Student: The target is a histidine kinase/HSP90-like ATPase domain-containing protein from Chroococcales.

Target sequence: MPSEVLNSPSFPLQFHLQVRTELAALIPVLQWFESHGCPFLPESVLWQCKVALAEGFTNTVRYAHKNLPPTTPIDLELTFSSHSLEIKIWDQGQPFDLQAKLNSPQQDPVAPLEMESDRGLLLMRSLTDTLQYIRTGEGRNCLILQKSF

Starting antibody Fv, with heavy (HC) and light (LC) chains each numbered sequentially: VH: EVQLQESGPSLVKPSQTLSLTCSVTGDSIALYAWSWIRKFPGNKLEYMGYIFVSDLKNYHPSLKSRISITRDTSKNQYYLQLNSVTTEDTATYYCARYPSQYWGQGTSVTVSS VL: DIVLTQSPATLSVTPGDSVSLSCRASQSVSNHFHWYQQKSHESPRLLIKYIPYPISGIPSRFSGSGSGTDFTLSINSVETEDFGMYFCQQGSLSSFTFGGGTKLEIK

Modelled complex:
Amino acid sequence: MPSEVLNSPSFPLQFHLQVRTELAALIPVLQWFESHGCPFLPESVLWQCKVALAEGFTNTVRYAHKNLPPTTPIDLELTFSSHSLEIKIWDQGQPFDLQAKLNSPQQDPVAPLEMESDRGLLLMRSLTDTLQYIRTGEGRNCLILQKSF
Amino acid sequence: EVQLQESGPSLVKPSQTLSLTCSVTGDSIALYAWSWIRKFPGNKLEYMGYIFVSDLKNYHPSLKSRISITRDTSKNQYYLQLNSVTTEDTATYYCARYPSQYWGQGTSVTVSS
Amino acid sequence: DIVLTQSPATLSVTPGDSVSLSCRASQSVSNHFHWYQQKSHESPRLLIKYIPYPISGIPSRFSGSGSGTDFTLSINSVETEDFGMYFCQQGSLSSFTFGGGTKLEIK
Repeated sequence: MPSEVLNSPSFPLQFHLQVRTELAALIPVLQWFESHGCPFLPESVLWQCKVALAEGFTNTVRYAHKNLPPTTPIDLELTFSSHSLEIKIWDQGQPFDLQAKLNSPQQDPVAPLEMESDRGLLLMRSLTDTLQYIRTGEGRNCLILQKSF
Repeated sequence: EVQLQESGPSLVKPSQTLSLTCSVTGDSIALYAWSWIRKFPGNKLEYMGYIFVSDLKNYHPSLKSRISITRDTSKNQYYLQLNSVTTEDTATYYCARYPSQYWGQGTSVTVSS
Repeated sequence: DIVLTQSPATLSVTPGDSVSLSCRASQSVSNHFHWYQQKSHESPRLLIKYIPYPISGIPSRFSGSGSGTDFTLSINSVETEDFGMYFCQQGSLSSFTFGGGTKLEIK
């Protein structure tokens, strides 16, 4: 018997996309993610990860790359395994203390941009199983989101 | 169960602004993309646009100069505003979760003097 | 913008016939391509999302196929409840557009 049209993939599957530092690039980023995720992810997980990816990408453009040229690349990586997804968003900005921001007490009446950044981080944490931000030895930072399913 | 319901005027005069509200229950509008779609007399559908997280919006190019889609997550509502309407904006207007089976029932809007 | 051209505009058939509805894109689109059905006095109903995947609960006589610029919705053995309008829709990149529709009507 020939194989079924829907073959089980050989995990892990890894995908990479590079875009410019501009908010308009969020549309193709989300479509790229959806195209790769649709065959493997339950619909609720797909949409939760789309929201988390959108918030992480927006934080990179608006905050991490705030003072960098729009031509600065943003690298995105997806790693699918049979029961989990990992999303990496690389930036070239100054690092910040993610855990301090996530663990801050009640939000202050500060500038609206800071409040939106904090809400985005909290949303990413609530929608994923792990959220990490690490500085590499090559002068880049990596936001790492992981969701099991 | 997810439910969407459109509300707003059924009659609007030319040159005025059409304003519609979509009320959503059973789902959080913070988590999905939320659309406005319209059906003209003669059964033609037009995807007007959507709103997503981080103020990401996408509008039909022919409507860009006069359309606005906004949301209020605390009320779990999102809105359509269409400026400078003409009789050619007479249509049934739907709110919908993209892409989904979750559509409102539609609200008929007539633009006439 | 990507233009979707549906053909034929009207398709007259007898129940039991098998038919194919065509949708052609003005440029290559990804699998962000969907088919909708709209019957009189009803909201549109999604049949196929992210071609070729059918929505849970649609009759098995509906199937979607195609890629690039050419897409097809097939209906094996049309039933009386299948008459109505059919629309293709794409959501690639920065725009979302509907095709002009195909009316499926009784011969």

Tutor: All structures here are computer models, and the effects on binding are predicted from them rather than measured.

Student: What does HC A33V do, in CDR-H1?

Tutor: Its predicted effect is negative. Alanine and valine both rest against target W47, and HC L31 gains contact with target V51. The contacts don't explain the decline, though a branched side chain may fit poorly here.

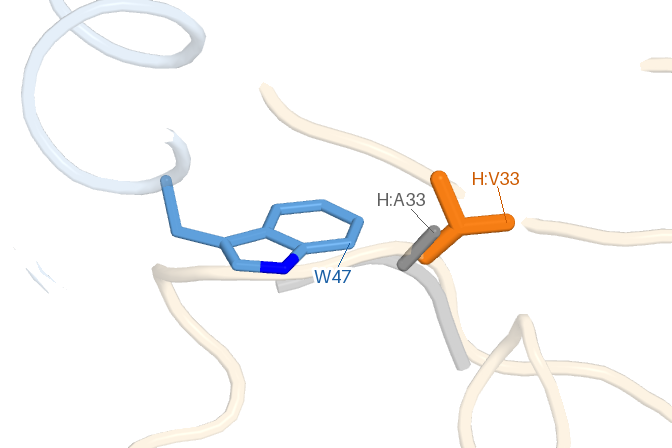
HC A33V beside target W47, with the old side chain gray, the new one orange and the target blue. Each close-up shows one of several predicted models, with close polar atoms joined by dashes; the discussion ignores those that don't recur across predictions.

Student: And HC A30I + LC S94L?

Tutor: The predicted effect is neutral. HC I30, in CDR-H1, only brushes target V51 and L123, while LC position 94, in CDR-L3, grazes target I27 before and after. Both seem too peripheral for extra hydrophobic bulk to help.

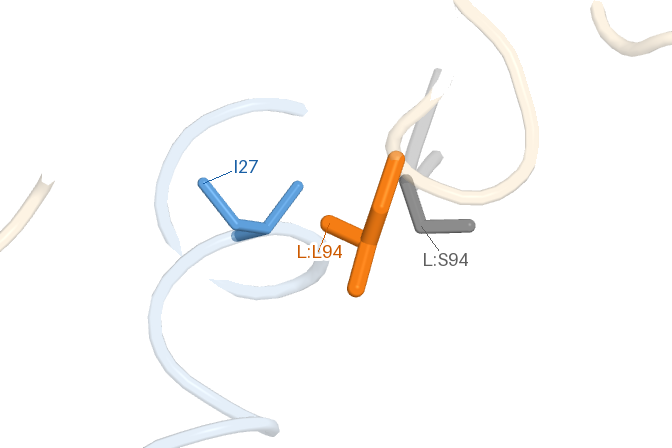
LC S94L with target I27.

Student: What about HC S54L, in CDR-H2?

Tutor: The predicted effect is positive, making this the best design so far. Serine's hydrogen bond to target E55 gives way to leucine packing against target A54, E55 and T58, and HC L31 picks up target V51. Covering more helix surface probably outweighs one hydrogen bond.

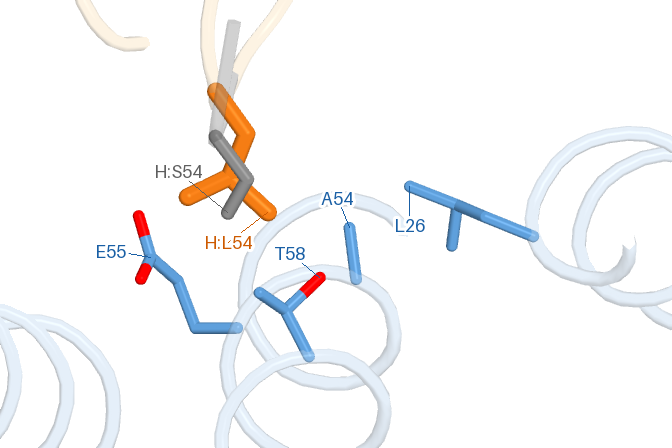
HC S54L with target L26, A54, E55 and T58.

Student: Suppose we add HC V53Y + HC R97Y.

Tutor: That variant has a strongly negative predicted effect. In CDR-H2, HC Y53 keeps valine's contact with target V51, reaches L123 and hydrogen-bonds to E55. In CDR-H3, arginine only skimmed target E43, whereas HC Y97 hydrogen-bonds to it and lies against W47. But the antibody shifts: HC F52 loses target K50 and V51, and HC L54 loses E55. The added rings may displace better packing, though neither can be blamed individually.

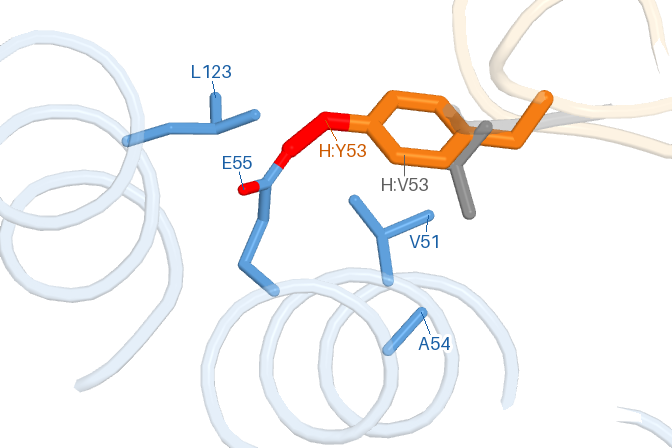
HC V53Y with target V51, A54, E55 and L123.

Student: How does HC Y98I + LC Y50F fare?

Tutor: It comes out negative in the prediction. In CDR-H3, HC Y98 lay against target W47, but isoleucine finds no stable partner. LC F50, in CDR-L2, keeps target C38 and adds E34, while HC F52 loses target K50. Lost aromatic packing is a plausible cause, but the changes aren't separated.

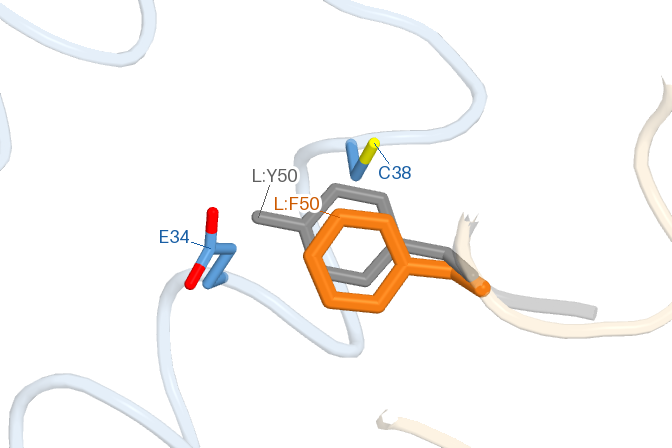
LC Y50F with target E34 and C38, the old binder overlaid on the new pose.

Student: What happens with LC G91S, in CDR-L3?

Tutor: Essentially no effect is predicted. Glycine was just in reach of target Q31; now the backbones of LC S91 and S92 hydrogen-bond to it. These bonds may merely replace ones to water. We keep glycine.

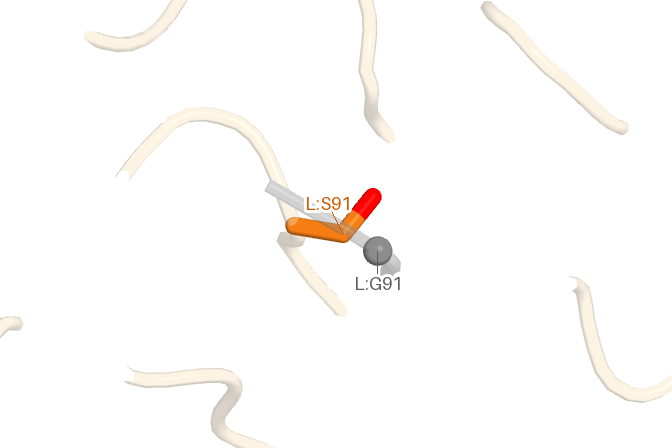
LC G91S, with no target residue near enough to draw.

Student: And the framework change LC K49N?

Tutor: Neutral again in the prediction, so lysine stays. Its salt bridge to target E43 disappears, and asparagine makes no lasting contact. The charge pair apparently contributes little, as is common when water surrounds one.

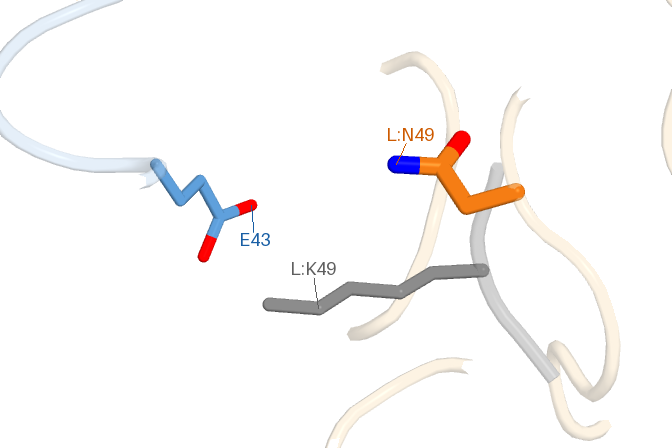
LC K49N with target E43.

Student: What does HC Y32V do, in CDR-H1?

Tutor: The predicted effect is strongly negative. Tyrosine sits against target W47, and with valine the complex cannot be modelled reliably. A short side chain probably cannot replace the ring's broad face.

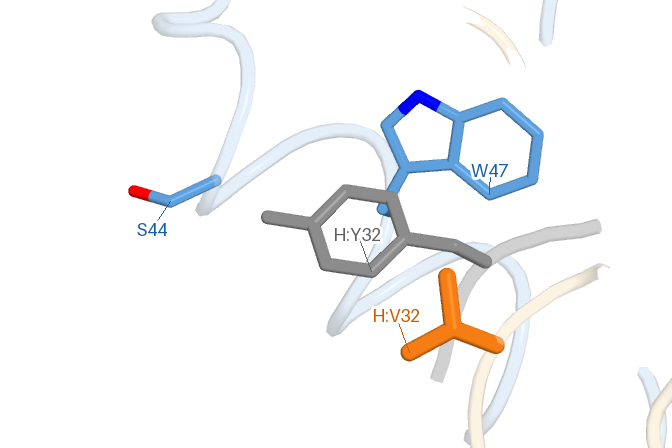
HC Y32V overlaid on the earlier design's pose, with target S44 and W47.

Student: And HC Y32M?

Tutor: Also strongly negative in the prediction, with no trustworthy binding arrangement. Methionine is longer and still hydrophobic, which suggests that target W47 needs an aromatic partner here.

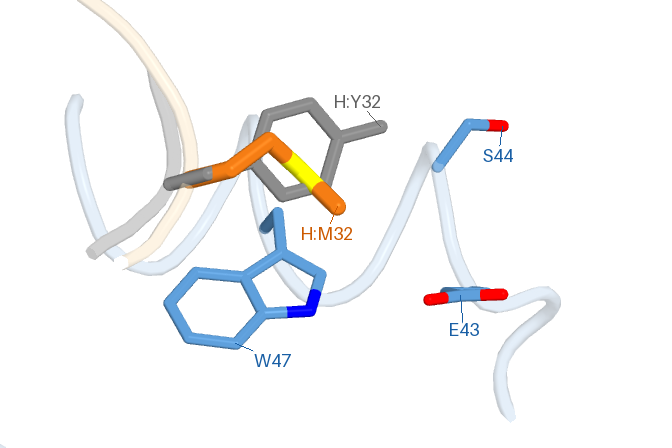
HC Y32M with target E43, S44 and W47.

Student: What about HC F52R, in CDR-H2?

Tutor: A large negative effect is predicted. Phenylalanine nestles among target L30, W47, K50 and V51, whereas arginine leaves the antibody's placement uncertain. A positive charge probably suits neither this largely hydrophobic patch nor its lysine.

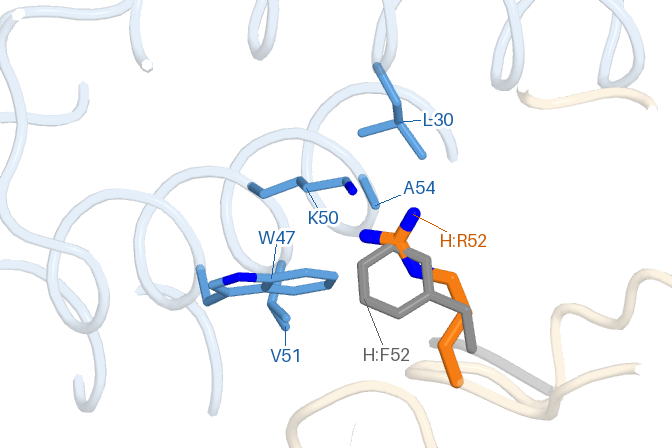
HC F52R overlaid on the earlier design's pose, with target L30, W47, K50, V51 and A54.

Student: How does HC L54K compare?

Tutor: Its predicted effect is about neutral, so leucine remains. Lysine gives up target A54, still lies along E55 and T58, and forms salt bridges with E55 and E116, but approaches the like-charged R62. These gains and costs may cancel.

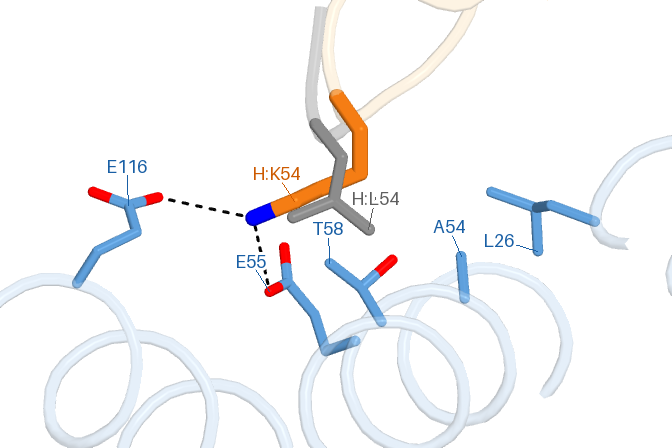
HC L54K with target L26, A54, E55, T58 and E116.

Student: And HC F52P?

Tutor: The prediction is strongly negative, and no dependable complex emerges. Proline probably cannot fill phenylalanine's place among target L30, W47, K50 and V51, and may distort the loop. Both replacements point to the aromatic ring's importance.

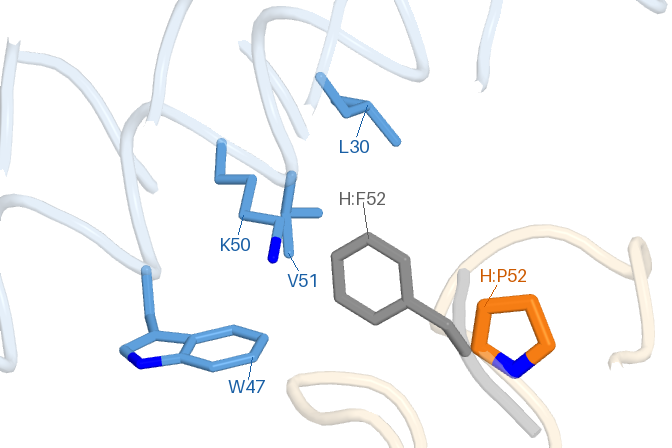
HC F52P overlaid on the earlier design's pose, with target L30, W47, K50 and V51.

Student: What comes of HC A33G + LC S94R?

Tutor: A positive predicted effect, and the pair joins the best design so far. Glycine only brushes target W47, where alanine packed, and neither residue at LC 94 holds a contact. Elsewhere, LC N31 gains a hydrogen bond to the target S35 backbone, while HC L31 loses target V51. Less bulk at HC 33 may let the interface settle, consistent with the valine result, but either change could be responsible.

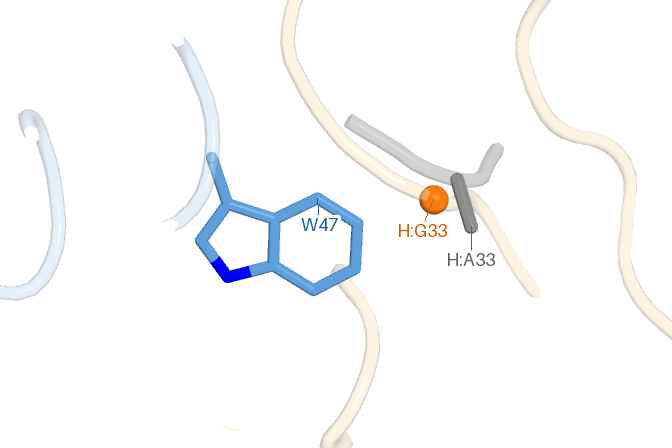
HC A33G with target W47.

Student: What about LC N31L, in CDR-L1?

Tutor: Here the predicted effect is negative. Asparagine hydrogen-bonds to both the backbone and side chain of target S35, which leucine hardly reaches. LC K49 also loses its salt bridge, and LC L93 its packing against target I27 and Q31. The amide probably helps position the light chain.

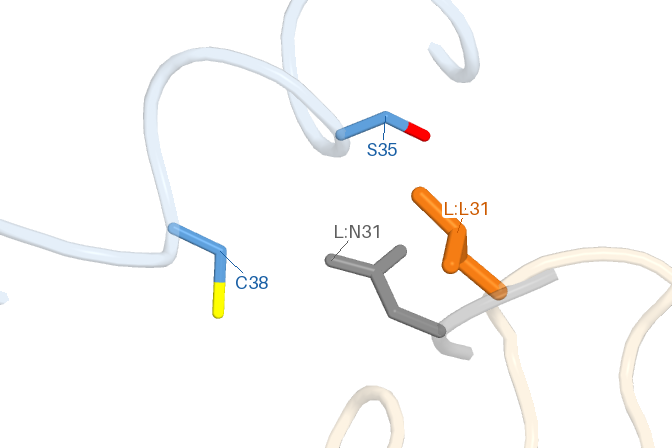
LC N31L with target S35 and C38.

Student: And LC H32L, in the same loop?

Tutor: The predicted effect is positive, and we keep it. Histidine lay against target Q31 and E34 and hydrogen-bonded to S35; leucine packs against all three, although LC L93 loses packing with target I27, P28 and Q31. Shape may matter more here than the hydrogen bond, since even polar residues offer nonpolar carbons.

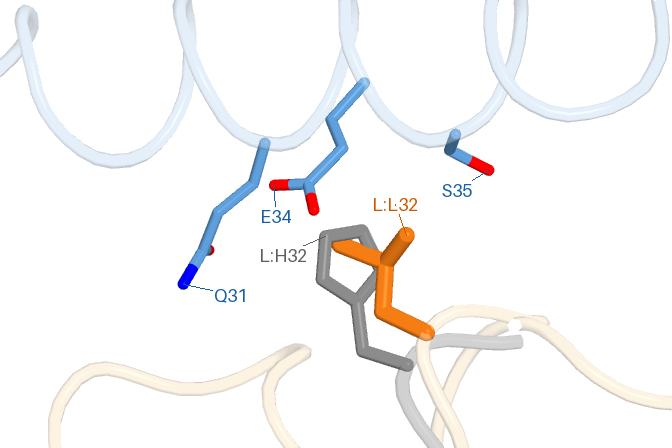
LC H32L with target Q31, E34 and S35.

Student: Which design is best overall?

Tutor: The one with HC A33G + HC S54L + LC H32L + LC S94R. It is predicted to bind far better than the start, with a confidently modelled interface.

Final sequence: VH: EVQLQESGPSLVKPSQTLSLTCSVTGDSIALYGWSWIRKFPGNKLEYMGYIFVLDLKNYHPSLKSRISITRDTSKNQYYLQLNSVTTEDTATYYCARYPSQYWGQGTSVTVSS VL: DIVLTQSPATLSVTPGDSVSLSCRASQSVSNLFHWYQQKSHESPRLLIKYIPYPISGIPSRFSGSGSGTDFTLSINSVETEDFGMYFCQQGSLRSFTFGGGTKLEIK

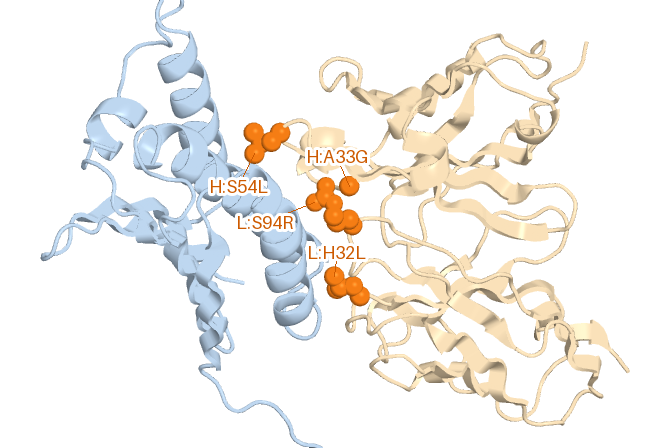
The final complex, with the target pale blue, the binder pale orange and changed side chains as orange spheres.

Student: So what does this target want from a binder?

Tutor: The predictions favor aromatic rings around target W47: HC Y32, HC F52, which also covers target L30, K50 and V51, and probably HC Y98. HC 54 suits a longer side chain, leucine or lysine, along target E55 and T58. Around target S35, they favor a hydrogen-bonding amide at LC 31 beside a hydrophobic leucine at LC 32.

Keep HC 33 small, and avoid giving up those rings or placing tyrosines at both HC 53 and 97. Expect little from hydrophobic bulk at the rim, the LC K49 salt bridge or extra backbone bonds to target Q31.